Designing a nanobody against a TonB family protein

The target is a TonB family protein from Nitrospirota.

Target sequence: MEDDDVDMLPEVHVHGLRLHAGQQRRPIPLRMPLPTIPPSLRGEPLDAWMRVRFLVKATGEATMVVLEPTDHRELTLAAVDVLERWTFLPQMDGDTPVDGELTVKIHFRTP

Starting nanobody, numbered sequentially along the chain: QVQLVESGGGLVQAGGSLRLSCAASGSIFNINAMGWYRQAPGKERELVAAIYRDGDTDYADSVKGRFTISRDNAKNTVYLQMNSLKPEDTAVYYCNFKKREEDGNIISVKHYWGKGTPVTVSS

The two are predicted to dock like this:
Amino acid sequence: MEDDDVDMLPEVHVHGLRLHAGQQRRPIPLRMPLPTIPPSLRGEPLDAWMRVRFLVKATGEATMVVLEPTDHRELTLAAVDVLERWTFLPQMDGDTPVDGELTVKIHFRTP
Amino acid sequence: QVQLVESGGGLVQAGGSLRLSCAASGSIFNINAMGWYRQAPGKERELVAAIYRDGDTDYADSVKGRFTISRDNAKNTVYLQMNSLKPEDTAVYYCNFKKREEDGNIISVKHYWGKGTPVTVSS
């Protein structure tokens, strides 16, 4: 019987999701699949990060911009392919949905 | 820019089938996702189905098992096969492409929309 692989998960950490205390809520991720590290990059230690801004309309529709890519283009592109699938509850002003934004930092680390 | 042209909508009896098509032209490199949304009168636009670069798909719960999304990358075309149609499927159906764009070091994902194709399902 082989043991299940118990590694350092998650290898992908998302920062910047904590809501700021105030009257307006920032957009809140509803579905947020996490990027995985491409197999081509798993042969060596990895310590990379990227910064992404989501522009979330009052309807919940979101677009994204990579503000700071990783230093590995393949990793950045693989991450973008997954991050674009995120869905959001829009920012609210009272009971009224409004346009807003959410910026997150994503850290990729393997041993 | 990307231009999207939908076709295949119309009037159909409940239980019937329709196949929607959406062809893309223009700057069609780096398309990360293709999909269909719909909007019924007085309702918000909702996702119906999406197909991603890696071939994964998503479906709204209300259409699972009845609708199938597919694509032809050589023709830059996405399809929605709609079977077992119900009056509740009546809506304008919009094609959506998500394109990764690069401007210098800035990478973004932009959305492109078709004009919509009406689908009416009568009882």

All structures and effects on binding described here are computed predictions, not measurements.

1. The binder's Ile106, in CDR3, only grazes the target's Val65 and Val66. What does I106W do to the starting design, which serves as the baseline? Prediction: The variant scores far below it, and no reliable binding pose emerges. Tryptophan may be too bulky for this spot beside a target strand.

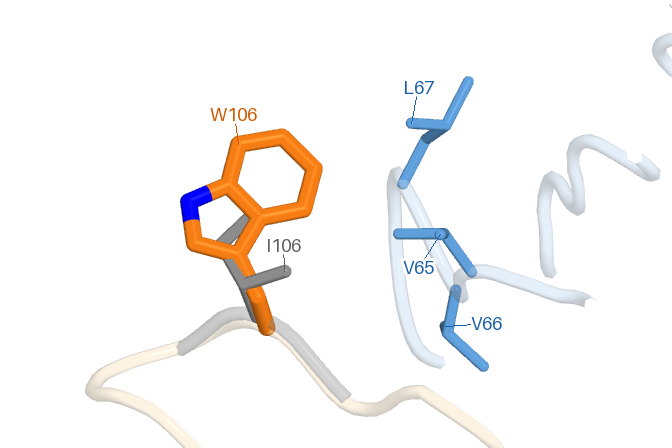
I106W near target Val65, Val66 and Leu67, with the old side chain gray, the new one orange and target residues blue. Only one of the repeated predictions is pictured each time, with dashes for its possible hydrogen bonds; a bond that most other predictions lack is treated as absent in the text.

2. How does I106Y fare at the same lightly touching position? Prediction: It underperforms in silico, though less severely. The tyrosine does pack against target Val65, so added contact is not enough. Both results suggest that large aromatic rings suit this position poorly.

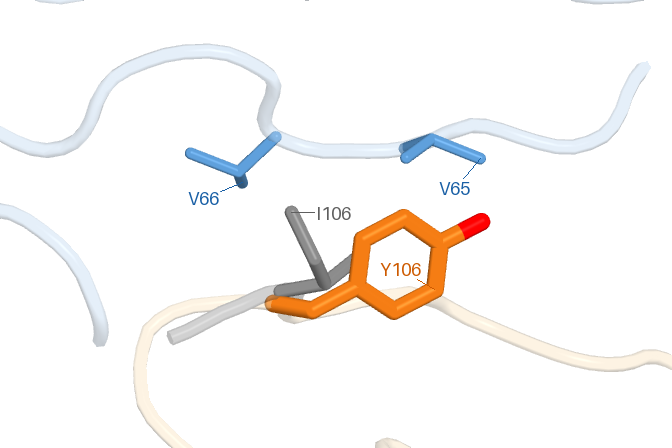
I106Y with target Val65 and Val66.

3. The binder's Tyr52, in CDR2, rests against the target's Arg85. What happens with Y52M? Prediction: This is a much poorer predicted binder, with no dependable pose. A flexible methionine probably cannot replace the flat surface that a tyrosine ring offers arginine.

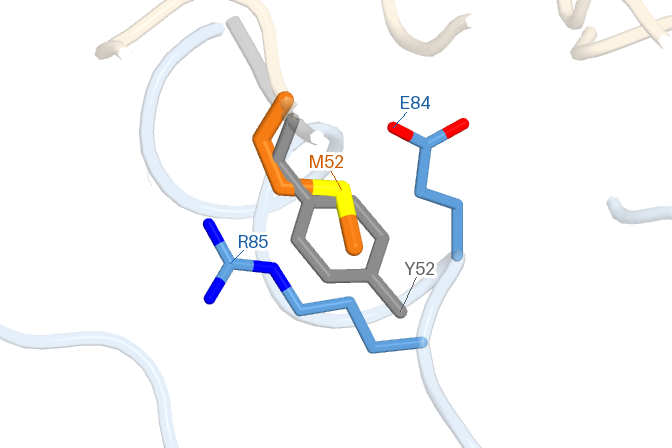
Y52M with target Glu84 and Arg85.

4. In CDR1, Asn32 hydrogen-bonds to target Asp81 and packs against Glu84. In CDR3, Val109 pairs backbones with target Met64 and packs against Met64 and Glu84. What follows from N32V with V109S? Prediction: The pair is expected to hurt. Val32 loses the bond to Asp81, while Ser109 keeps the backbone pairing but no longer packs on Met64. Either loss could be responsible.

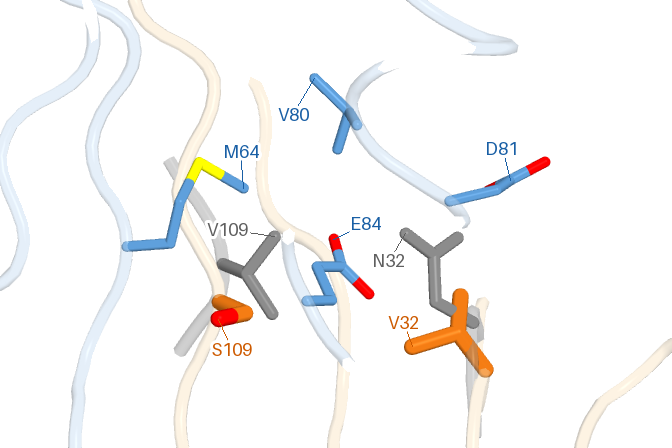
V109S and N32V with target Met64, Val80, Asp81 and Glu84.

5. The binder's Ala33, in CDR1, makes only glancing contact with target Glu84. How does A33T compare? Prediction: It outperforms the baseline in silico and replaces it. Thr33 hydrogen-bonds to Glu84, as does the neighboring Asn32, and the binder's Arg100 gains a salt bridge to target Asp81. A small hydroxyl-bearing side chain seems well placed to engage the glutamate.

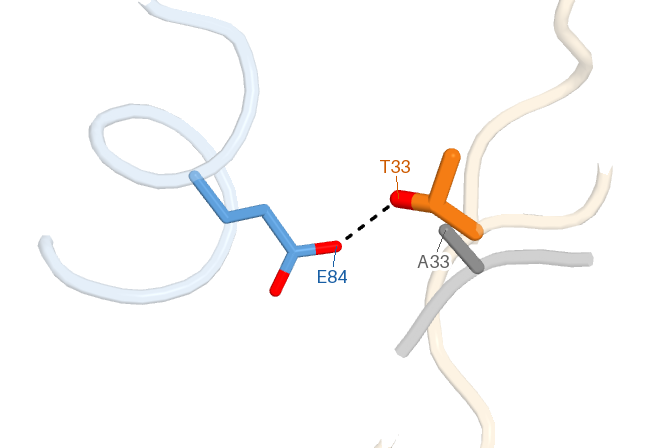
A33T with target Glu84.

6. Asp54 and Asp56 of CDR2 form salt bridges with target Arg85. What is the effect of D54N with D56A? Prediction: The variant scores far below the baseline. Neither new residue keeps a stable contact with the target. Negative charge around Arg85 appears important, although the pair cannot show which position matters more.

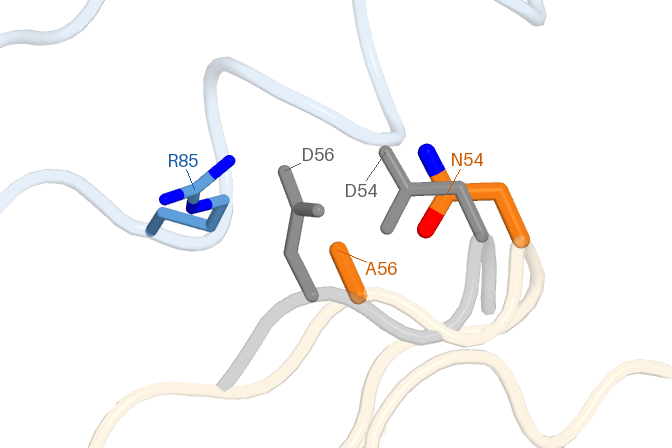
D54N and D56A with target Arg85.

7. Asp103 in CDR3 has no lasting contact with the target. What does D103Y do? Prediction: It scores about level with the baseline, which is retained. Tyr103 makes no lasting contact either, which probably explains why so different a side chain is tolerated.

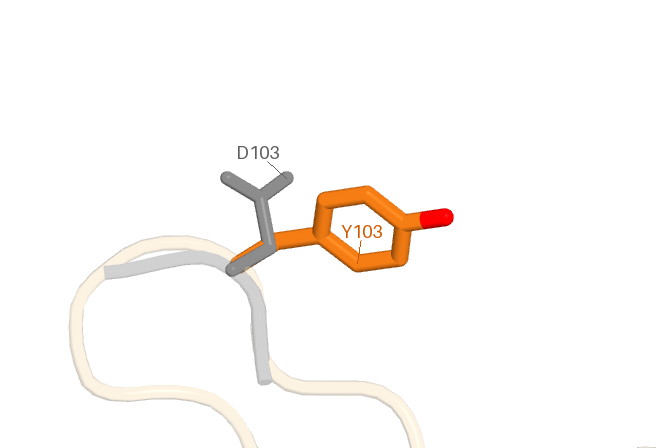
D103Y, with no target residue near enough to be drawn.

8. The binder's Asp56 forms a salt bridge with target Arg85, and His111 in CDR3 hydrogen-bonds to the backbone of target Ala62. How do D56E and H111N fare together? Prediction: The result is a better predicted binder, and both mutations enter the baseline. Glu56 preserves the salt bridge. Asn111 keeps the Ala62 bond while also hydrogen-bonding to and packing against target Glu61. Its compact amide may fit this strand well, but neither mutation is tested alone.

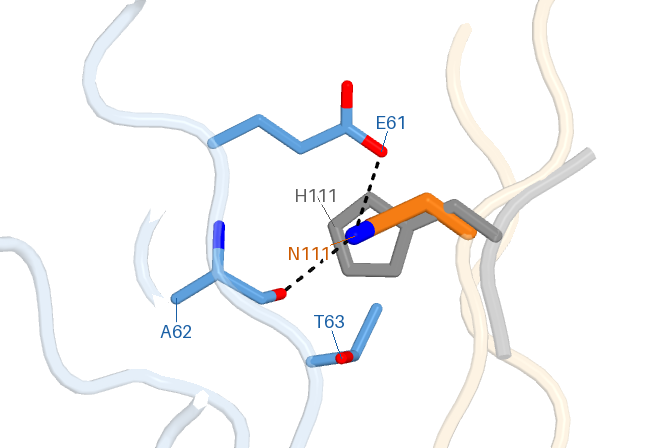
H111N with target Glu61, Ala62 and Thr63.

9. The binder's Tyr52 lies against target Arg85, and Lys98 in CDR3 against target Glu84. What comes of Y52W with K98S? Prediction: The variant underperforms badly in silico and has no credible pose. The larger ring may crowd the target helix, or serine may be too short to replace a lysine beside the acidic Glu84.

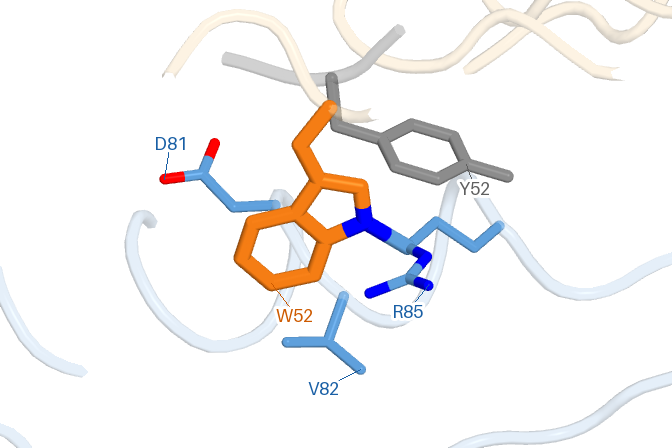
Y52W with target Asp81, Val82 and Arg85.

10. The binder's Thr33 hydrogen-bonds to target Glu84, and Glu56 pairs with the charge of target Arg85. What about T33P with E56F? Prediction: The combination scores below the baseline. Pro33 only brushes Glu84, and Phe56 packs on Arg85 without a salt bridge. The binder's Arg53 and Arg100 gain salt bridges to Glu84, but these apparently do not make up for the polar contacts lost.

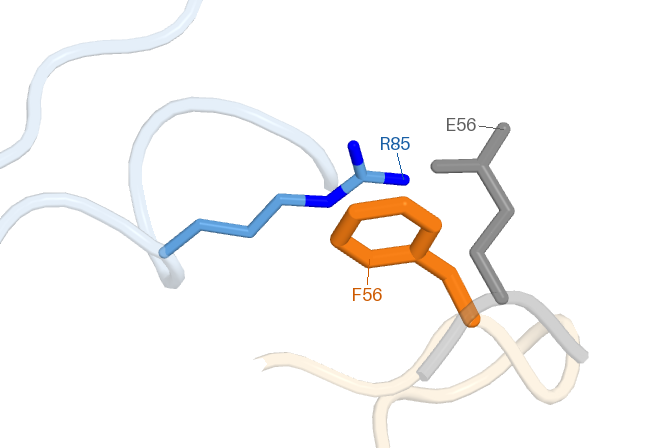
E56F with target Arg85.

11. What if Y52E puts an acid in place of the binder's ring that lies on target Arg85? Prediction: The mutation is expected to hurt. Glu52 forms a salt bridge with Arg85, but it sits near the like charge of target Glu84, and the binder's Asp54 loses its own bridge. The new acid seems to trade one attraction for another while adding repulsion.

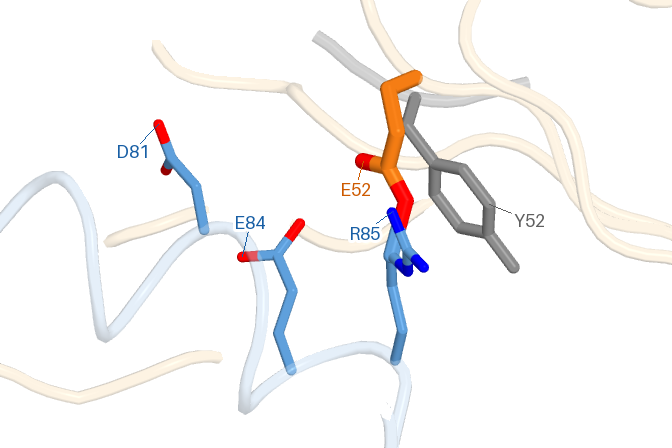
Y52E with target Asp81, Glu84 and Arg85.

12. Arg100 in CDR3 packs against target Leu77, close to the similarly charged target Arg73. How does R100Y fare? Prediction: It is a far poorer predicted binder, and its pose is unresolved. Any relief from repulsion seems outweighed by losing a long, flexible side chain that can lie along the helix.

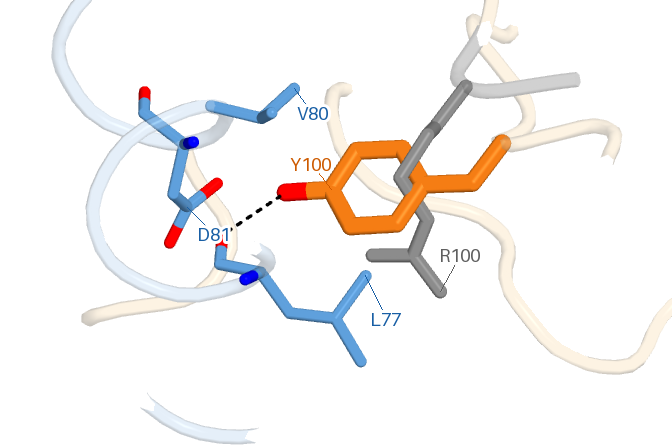
R100Y with target Leu77, Val80 and Asp81.

13. The binder's Asn111 packs against target Glu61 and hydrogen-bonds to it and to the Ala62 backbone. What does N111Q change? Prediction: It underperforms the baseline in silico. Gln111 keeps the Ala62 bond but loses hold of Glu61. The amide group is the same, so the extra length probably misplaces it.

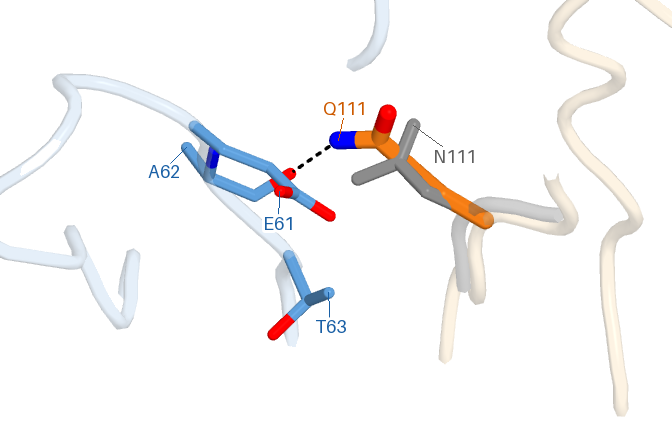
N111Q with target Glu61, Ala62 and Thr63.

14. In CDR3, Glu102 forms a salt bridge with target Arg73, while Val109 pairs with the Met64 backbone and packs against Met64 and Glu84. What is the result of E102T with V109H? Prediction: The variant falls far below the baseline, with no trustworthy pose. Threonine removes a complementary charge and histidine adds polar bulk between target strand and helix, and this variant cannot separate the two effects.

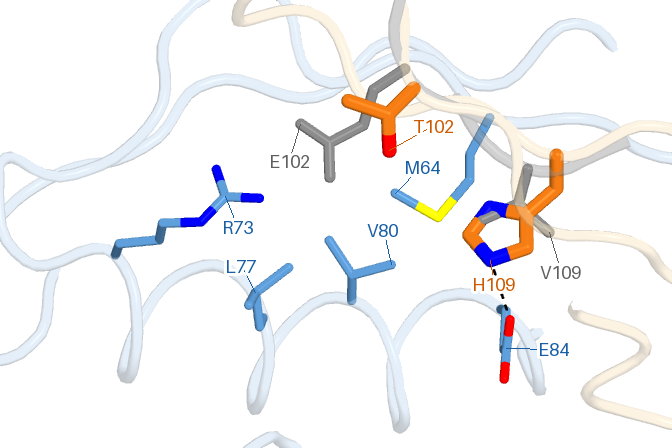
V109H and E102T with target Met64, Arg73, Leu77, Val80 and Glu84.

15. The binder's Asn32 hydrogen-bonds to target Asp81, and Asn111 to target Glu61 and Ala62. How does N32V with N111Y compare? Prediction: This is a poorer predicted binder. Val32 packs on Glu84 and Tyr111 on Glu61, Ala62 and Thr63, but neither keeps its hydrogen bonds. The binder's Trp113 also loses its bond to Glu61. Packing seems an inadequate substitute at one or both positions.

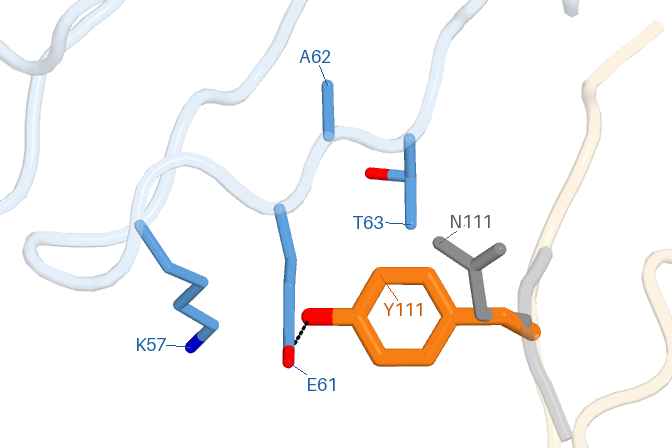
N111Y with target Lys57, Glu61, Ala62 and Thr63.

16. Met34 in CDR1 makes no sustained contact with the target. What does M34K do? Prediction: It scores above the baseline and is carried forward. Lys34 makes no sustained contact either, but the backbone of the binder's Thr33 now bonds to target Glu84, and Arg53 packs on target Asp81 as Asn32 loses its bond there. The effect may be an indirect adjustment of the loop, though the contacts do not settle this.

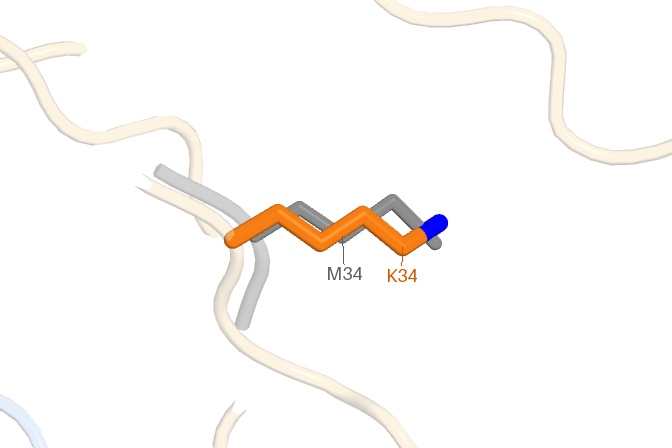
M34K, with no target residue near enough to be drawn.

17. The binder's Arg100, still near target Arg73, now lies against Leu77 and Val80. What happens with R100S? Prediction: The mutation is expected to hurt greatly. Ser100 only skims target Val80 and Glu84, and the packing on Leu77 is gone. With both serine and tyrosine faring badly, arginine's reach, its charge near the helix's acidic residues, or both appear to matter.

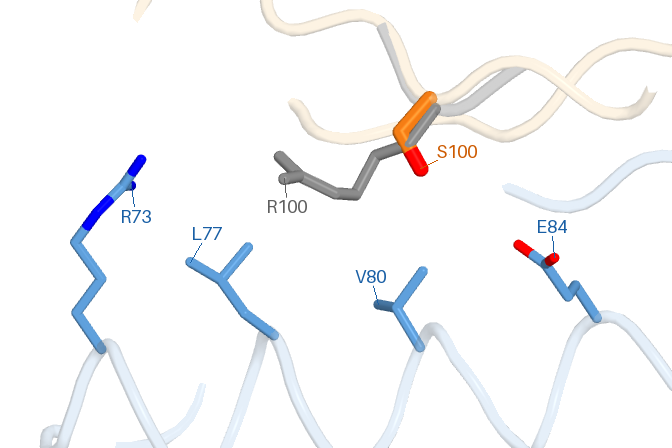
R100S with target Arg73, Leu77, Val80 and Glu84.

18. The binder's Val109 bonds to the backbone of target Met64 and nestles against Met64 and Glu84. What does V109H do alone? Prediction: It scores far below the baseline. The pose shifts, and His109 hydrogen-bonds to Glu84 but loses Met64 altogether, while the binder's Thr33 loses its bonds to Glu84. Histidine probably does not fit where valine does, and it could by itself account for the outcome of variant 14.

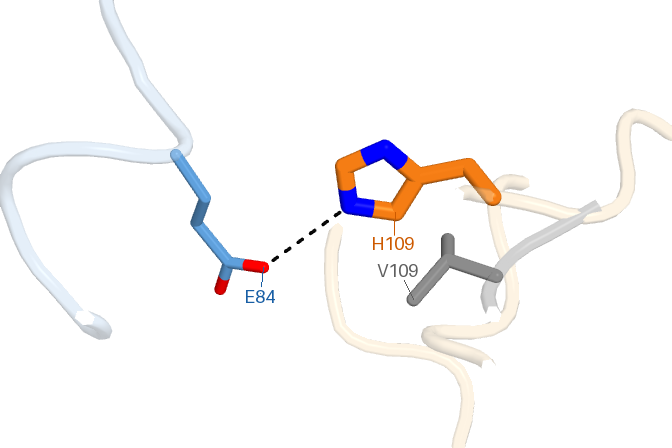
V109H with target Glu84, the old binder overlaid on the new pose.

The best design is variant 16, which carries A33T, M34K, D56E and H111N. It far outperforms the starting nanobody in silico, and its interface is predicted with confidence.

Final sequence: QVQLVESGGGLVQAGGSLRLSCAASGSIFNINTKGWYRQAPGKERELVAAIYRDGETDYADSVKGRFTISRDNAKNTVYLQMNSLKPEDTAVYYCNFKKREEDGNIISVKNYWGKGTPVTVSS

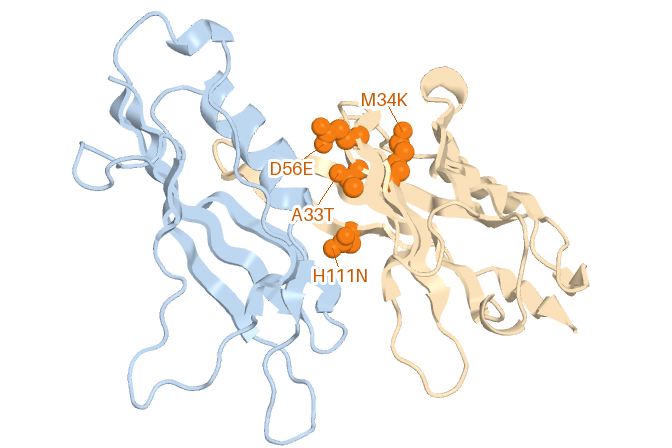
The final complex, with the target pale blue, the binder pale orange and side chains that differ from the start as orange spheres.

The predictions favor a binder that holds a target strand and the adjacent helix together. Along the strand, the binder's Ile107 and Val109 pair backbones with target Val66 and Met64, and position 109 appears to need a compact hydrophobic side chain. A short amide at 111 suits target Glu61 and Ala62, with framework Trp113 also engaging Glu61.

On the helix, the predictions favor a small hydrogen-bond donor at binder position 33 for target Glu84, and tyrosine at 52 with acids at 54 and 56 around target Arg85. The long binder Arg100 lies across target Leu77 and Val80, while Glu102 complements target Arg73. Lysine at binder position 34 is favored despite making no steady contact.

The changes to avoid, by these predictions, are large aromatics at 106, histidine at 109, a longer side chain at 111, replacing Tyr52 or Arg100, and stripping the negative charge that faces target Arg85.